# Changing a minibinder for a Flectobacillus DUF4494 protein

The target is a DUF4494 family protein from Flectobacillus, possibly just one domain of it.

Target sequence: MATWFLGKISHPTLDEQNIQRINREVYLVDAVSFTDAEAQLIRKLQGDIPHLKVEGVSKIKLSEVFMEGNDGLFFKMRVLYISFNERTQKEVYTPHTMLINAENPGDAYVLLKQKLGALNDYKITDINQSPIVRILAYEDSEKLEKIA

Starting binder: QYIKLYDNDDYLILELYLEYYDEEAQKYFPIFLYLFYDKNDEDPTYSIKIDEDGLDKGGEEEAYDLFQFAFELINELAEELKKKKKQ

Modelled complex:
Amino acid sequence: MATWFLGKISHPTLDEQNIQRINREVYLVDAVSFTDAEAQLIRKLQGDIPHLKVEGVSKIKLSEVFMEGNDGLFFKMRVLYISFNERTQKEVYTPHTMLINAENPGDAYVLLKQKLGALNDYKITDINQSPIVRILAYEDSEKLEKIA
Amino acid sequence: QYIKLYDNDDYLILELYLEYYDEEAQKYFPIFLYLFYDKNDEDPTYSIKIDEDGLDKGGEEEAYDLFQFAFELINELAEELKKKKKQ
Repeated sequence: MATWFLGKISHPTLDEQNIQRINREVYLVDAVSFTDAEAQLIRKLQGDIPHLKVEGVSKIKLSEVFMEGNDGLFFKMRVLYISFNERTQKEVYTPHTMLINAENPGDAYVLLKQKLGALNDYKITDINQSPIVRILAYEDSEKLEKIA
Repeated sequence: QYIKLYDNDDYLILELYLEYYDEEAQKYFPIFLYLFYDKNDEDPTYSIKIDEDGLDKGGEEEAYDLFQFAFELINELAEELKKKKKQ
């Protein structure tokens, strides 16, 4: 199972008036530790982002990550699975956090319903636009420079 | 059906309400959407909470239209806030 980290970075840019500004971005990183996540951020981004600084790394629990392309936004979805415990005769609600790539929250809702299907009872209770700009998956990093 | 905007020092909160009619139950079920925009976030993001029985009864098409409307509206309001901050 992937272990996901949020990597916050900063780097200088110049505005229209050639005044330095600090841009801040958030990446989702597939890594095995905080140290590994930091190393992957540097290794995968340093060539493209001059003067990159890693400002912080935090762990995030995600049950699923769904990507439908390379563009758009990321939405953090709260999903409650509903099941029945035969022994206690009570409904059981199991929360999951999932990330999905979509153009807007309505598309995120519809697309997630399609991905989850109708096999289990669930409710989508929250949709949060994430500041994540890109996902750095472990395998994708090793394949980024391959040309077929 | 209504739209309410709450505007305090920390948040814009958009409350949207509509009703879905379920022919089997022969009654209306509410759909509430609550959108939150954090004014203090360096990257403006939105939180949407869904509190509705109407979606469970088949109001998904109505909810999609409401999501699209709400998303466009909150983005316009957030852009107005960005203009004010740059002043």

All structures and binding outcomes here are computed predictions, not measurements.

## Step 1: L55S

The binder's Leu55, in a loop, packs against the target's Tyr109. With serine there, predicted binding is reduced, and the starting design remains the incumbent. The variant has no reliable pose, perhaps because this interface still depends on leucine covering the aromatic ring.

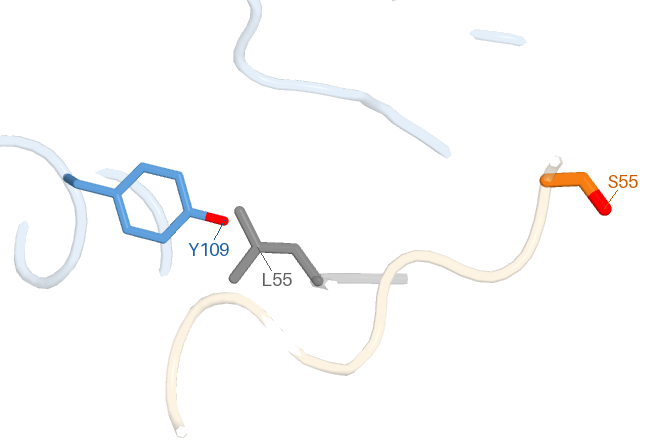
L55S overlaid on the earlier pose, with the old side chain gray, the new one orange and target Tyr109 blue. Here and below, any dashes link polar atoms that lie close in one sampled model; a bond that most other predictions lack is treated as absent in the text.

## Step 2: A63V

Ala63, in the binder's first helix, has no consistent target contact. The change is computed to be unfavorable and is dropped. No dependable pose emerges, and the contacts do not say why.

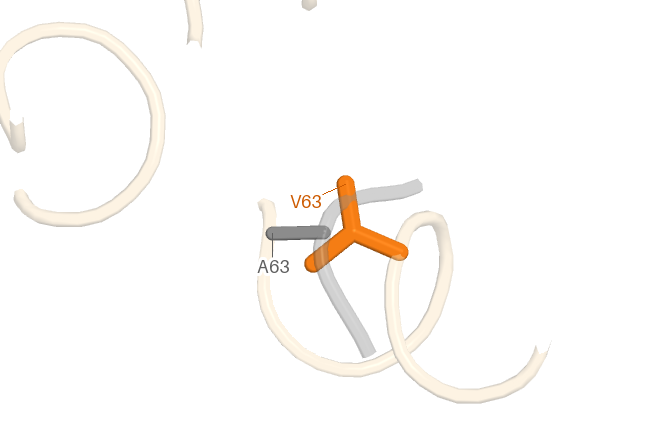
A63V, with no target residue close enough to draw.

## Step 3: P44I/L55S

The binder's loop residue Pro44 makes no lasting target contact, while Leu55 leans on target Tyr109. Predicted binding is reduced, so the incumbent stays. The pose is again uncertain: isoleucine at 44 does not rescue the serine.

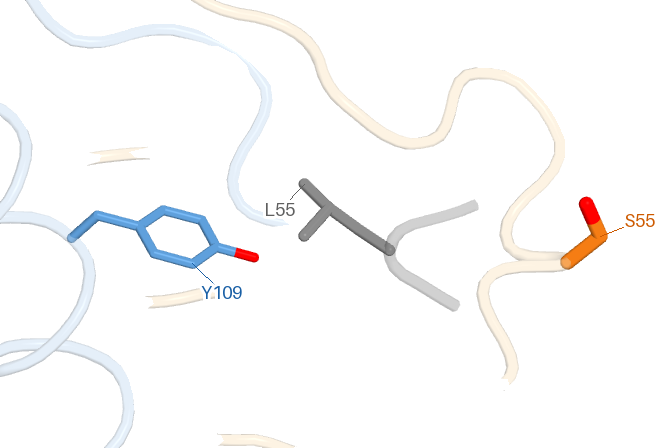
L55S overlaid on the earlier pose beside target Tyr109.

## Step 4: K57E/F67I

The binder's Lys57 is a loop residue with no regular target partner; Phe67, on the helix, packs against target Gly106, Tyr109 and Ile127. The pair is predicted to stabilize the complex and becomes the incumbent.

Ile67 keeps those contacts and adds target Pro105, while Glu57 engages nothing consistently. Binder Glu52 now packs against and hydrogen-bonds to target Tyr109 and forms a salt bridge with Lys113. Binder Thr45 loses its packing on target Gln129, and Gln68 its hydrogen bond to Asn104. Isoleucine may fit this hydrophobic patch better than a flat ring, though neither change is tested alone.

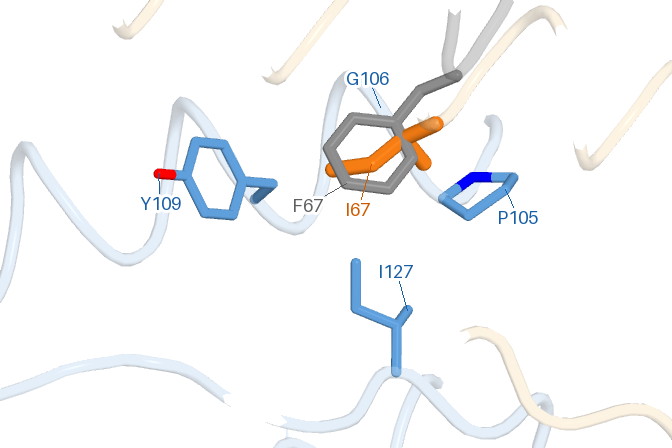
F67I with target Pro105, Gly106, Tyr109 and Ile127.

## Step 5: Y46M

Tyr46, on the binder's fourth strand, pairs its backbone with target Gln129, and also packs against and hydrogen-bonds to that residue. Predicted binding is essentially unchanged, and tyrosine stays.

Met46 keeps only the backbone pairing, suggesting that this matters more than the ring. Elsewhere, binder Glu52 loses a hydrogen bond to the backbone of target Ile124, and Ile67 slips off target Ile127.

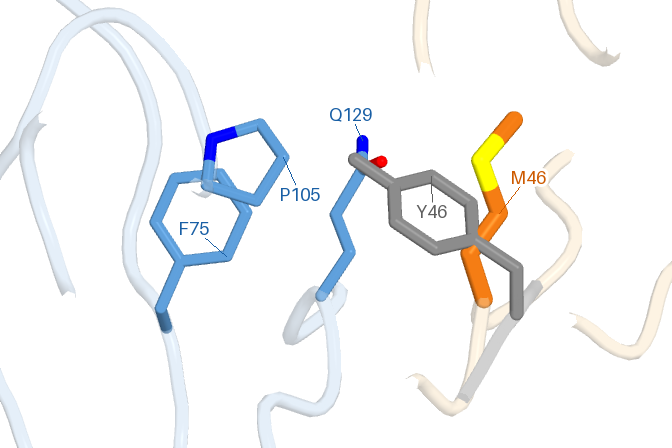
Y46M with target Phe75, Pro105 and Gln129.

## Step 6: I67V

The binder's Ile67 rests on target Pro105, Gly106, Tyr109 and Ile127. Valine is predicted to destabilize the complex severely and is rejected. No convincing pose remains. Although only one carbon smaller, valine may be too short to fill the patch.

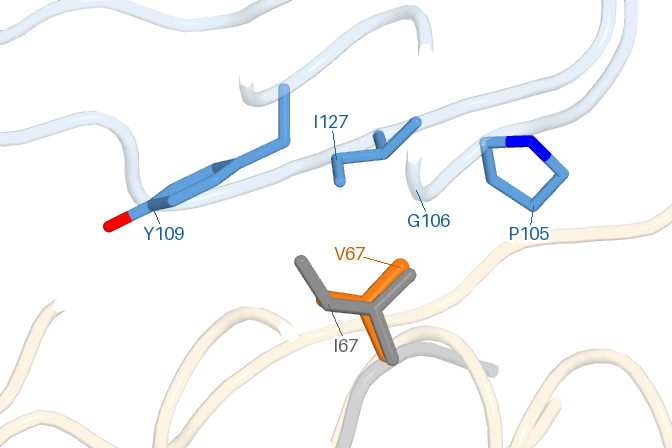
I67V with target Pro105, Gly106, Tyr109 and Ile127.

## Step 7: L55S

In the current incumbent, Leu55 only grazes target Tyr109. Here serine is computed to be favorable, and it is carried forward.

Ser55 has no stable target contact. Binder Glu52 gains a backbone hydrogen bond to target Lys123, giving up its Tyr109 packing, Lys113 salt bridge and Ile124 bond, and binder Gln68 regains its bond to target Asn104. The contrast with step 1 suggests that once leucine does little packing, a small polar residue suits this loop.

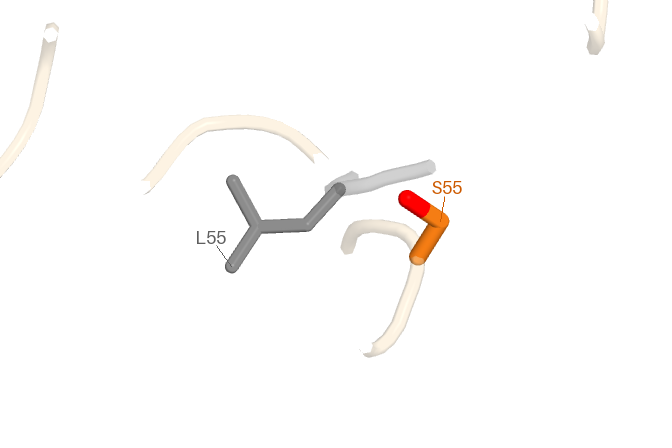
L55S with the old binder overlaid on the new pose and no target residue near enough to draw.

## Step 8: A63I/Y64I

On the binder's helix, Ala63 now touches target Tyr109, and Tyr64 lies against Gly106 and Val110. Predicted binding comes out about the same, so neither change is kept.

Both isoleucines pack on target Tyr109, Ile64 retains Val110, and binder Glu60 forms a salt bridge with target Lys113. However, binder Ile50 leaves target Ile127, and Glu52 loses its bonds to Tyr109 and Lys123. Gains on the helix seem to be offset along the strand.

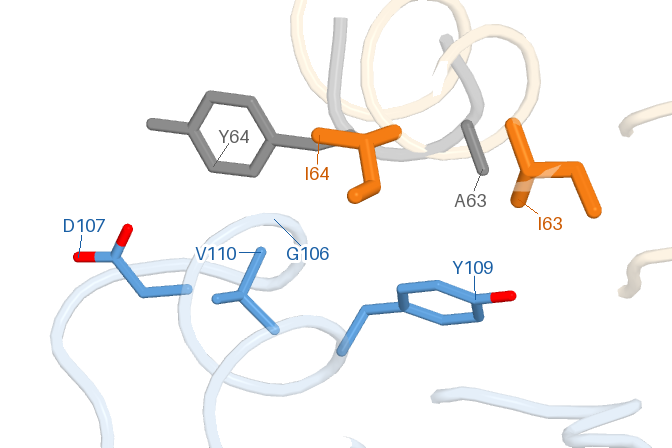
A63I/Y64I with target Gly106, Asp107, Tyr109 and Val110.

## Step 9: K49L/I67Q

The binder's strand residue Lys49 forms a salt bridge with target Asp126, and Ile67 covers target Pro105, Gly106 and Tyr109. Predicted binding is sharply reduced, and the pair is discarded. The variant finds no reliable pose. Removing a charge pair and placing a polar amide on a hydrophobic patch could each be responsible.

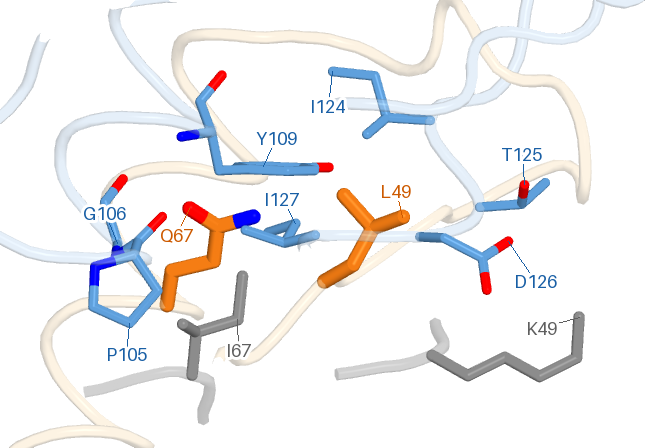
K49L/I67Q overlaid on the earlier pose, with target residues including Pro105, Tyr109 and Asp126.

## Step 10: E52S/I67K

Glu52, on the binder's strand, hydrogen-bonds to target Tyr109 and, through its backbone, to Lys123; Ile67 sits on the same hydrophobic patch. The combination is computed to be strongly unfavorable, leaving the incumbent in place. No pose can be trusted. Burying lysine's charge is a plausible cause, but serine may contribute.

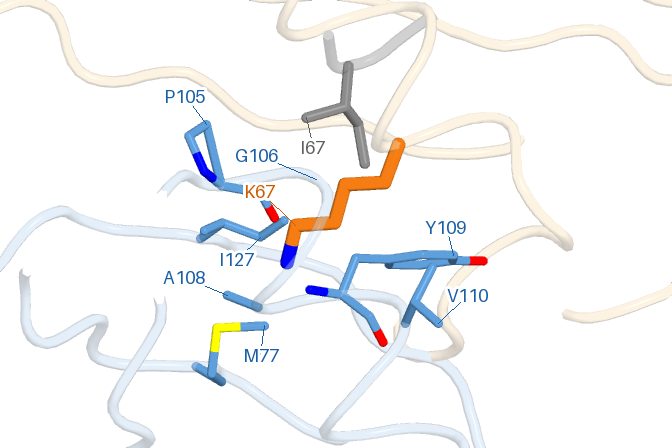
I67K overlaid on the earlier pose, with target residues including Pro105, Gly106, Tyr109 and Ile127.

## Step 11: I48M/E52Y/D56E/E60R

On the binder's strand, Ile48 packs on target Pro105 and pairs backbones with Ile127, while Glu52 bonds to target Tyr109 and Lys123. Binder Asp56, in the loop, lies near the like-charged target Asp121, and the helix's Glu60 touches target Lys113. Together the changes are predicted to destabilize the complex greatly, and none is kept.

Met48 preserves its contacts and Glu56 has no steady partner. Tyr52 loses the hydrogen bonds and merely brushes target Tyr109, Arg60 puts positive charge beside target Lys113, and binder Gln68 loses its bond to target Asn104. Repulsion and lost bonds probably both count.

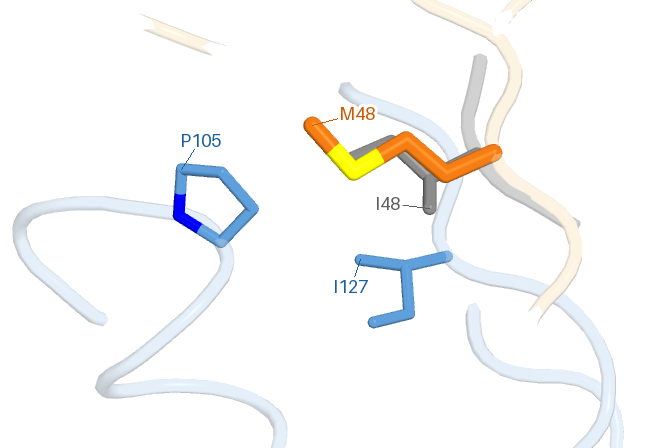
I48M with target Pro105 and Ile127.

## Step 12: A63V

Unlike in step 2, the binder's Ala63 is already touching target Tyr109. Predicted binding is improved, making this the incumbent.

Val63 packs on the same ring, although binder Glu52 loses its Tyr109 bond and Gln68 its packing on target Asn104. Valine's extra bulk probably helps only once this part of the helix sits against the tyrosine.

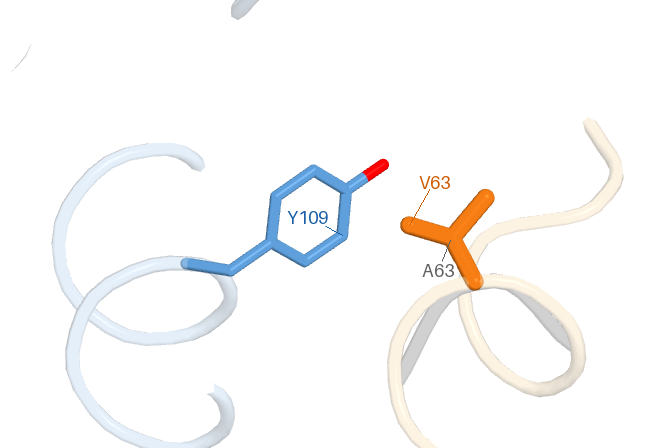
A63V with target Tyr109.

## Step 13: L35M/I48V/Q68M/F71I

Leu35, on the binder's third strand, has no persistent target contact. Ile48 packs on target Pro105 and Ile127, pairing backbones with the latter. On the binder's helix, Gln68 touches target Gly106 and hydrogen-bonds to its backbone, and Phe71 covers target Asn104 and Pro105. The set is computed to be favorable and is adopted.

Val48 keeps Pro105 and the backbone pairing, Met68 packs on Asn104, and Ile71 on Pro105. Met35 stays out of the interface, while binder Tyr46 adds a backbone hydrogen bond to target Gln129. Smaller side chains around the proline may let the strand settle closer, but no single change can be credited.

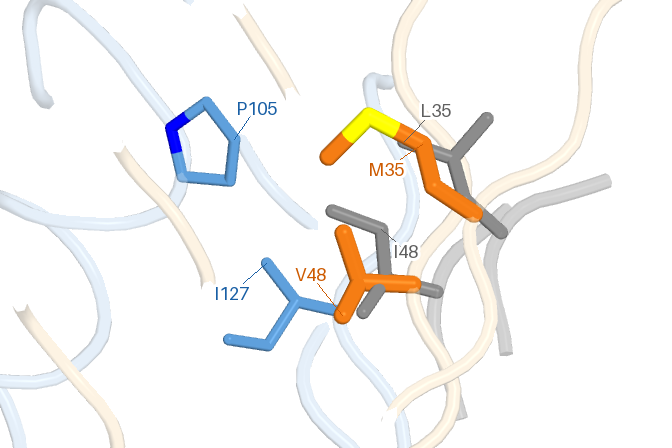
L35M/I48V with target Pro105 and Ile127.

## Step 14: P30S/E52G

Pro30, on the binder's third strand, does not regularly contact the target; Glu52 bonds through its backbone to target Lys123. Predicted binding is reduced, and the incumbent stands. Neither new residue holds a target contact. Flexible glycine may fray the strand, and losing proline could loosen the binder's fold.

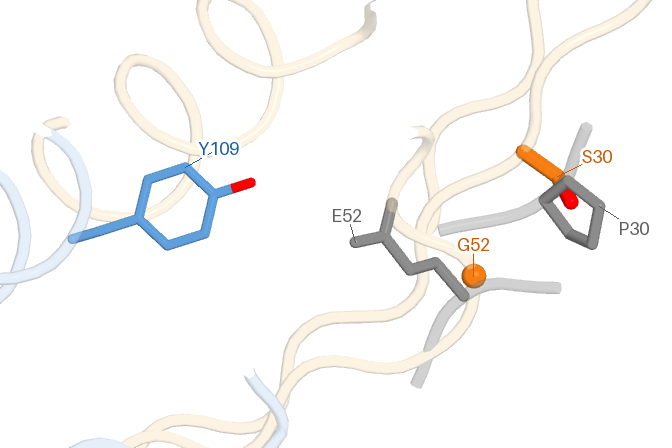
P30S/E52G with target Tyr109.

## Step 15: Y46T/I50N/Y64S/M68L

The binder's Tyr46 and Ile50 pair backbones with target Gln129 and Thr125, and pack on Pro105 and Tyr109, respectively. Binder Tyr64 covers target Gly106 and Val110, and Met68 touches Asn104. This set is computed to be highly unfavorable and is dropped. No credible pose is found, likely because smaller, polar side chains at 46, 50 and 64 strip away hydrophobic packing.

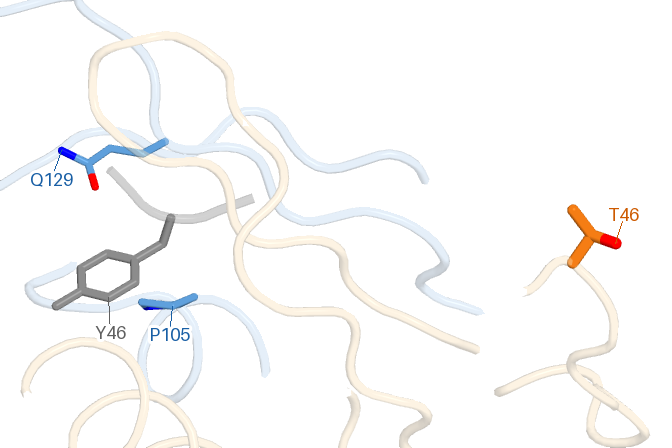
Y46T overlaid on the earlier pose with target Pro105 and Gln129.

## Step 16: V48Y

The binder's Val48 touches target Pro105 and pairs backbones with Ile127. Tyrosine is predicted to destabilize the complex markedly, so valine stays.

Tyr48 keeps those contacts, and both it and binder Ile50 now pack on target Ile127. But binder Thr45 leaves target Gln129, and Glu52 loses its bond to target Lys123. The bulky ring may pry both ends of the strand away.

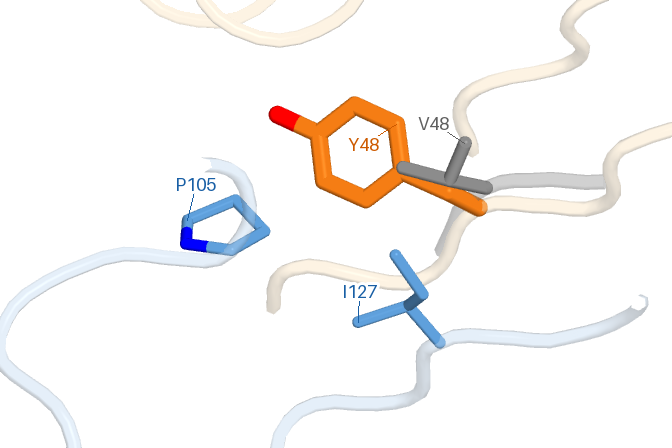
V48Y with target Pro105 and Ile127.

## The final design

The best design comes from step 13 and carries L35M/I48V/L55S/K57E/A63V/F67I/Q68M/F71I. Its predicted binding is greatly improved over the start, with a confidently modelled interface.

Final binder: QYIKLYDNDDYLILELYLEYYDEEAQKYFPIFLYMFYDKNDEDPTYSVKIDEDGSDEGGEEEVYDLIMFAIELINELAEELKKKKKQ

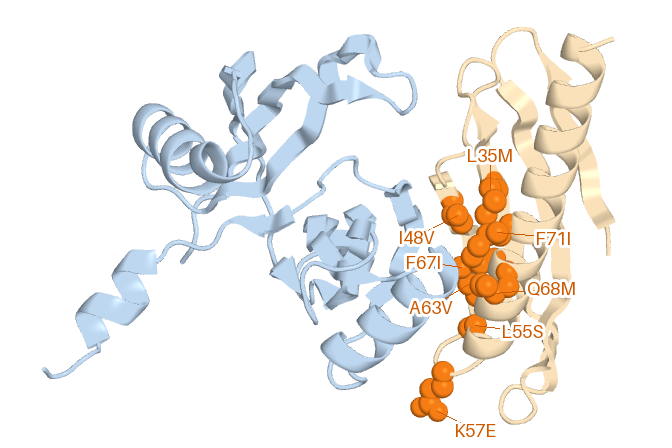
The final complex, with the target pale blue, the binder pale orange and changed side chains as orange spheres.

## What this target wants

The predictions favor a binder strand whose backbone at 46, 48, 50 and 52 hydrogen-bonds to target Gln129, Ile127, Thr125 and Lys123. Its preferred side chains are valine or isoleucine at 48 against target Pro105, isoleucine at 50 against Tyr109, and tyrosine or methionine at 46. Binder Ser47 hydrogen-bonds to target Asn128 and Lys49 pairs with Asp126. Glutamate at 52 is worth keeping, though its replacements all came with other changes.

Alongside, they favor a hydrophobic helix face on the binder: Val63, Tyr64, Ile67, Met68 and Ile71, covering target Asn104, Pro105, Gly106, Tyr109 and Val110. Isoleucine at 67 appears central. Val63, like Ser55 in the loop, is favored only after the surrounding interface has shifted.

The clearest things to avoid in these predictions are valine at 67 and tyrosine at 48. Combined changes also argue against polar or charged residues on the hydrophobic face, glycine at 52, and a positive charge at 60 beside target Lys113.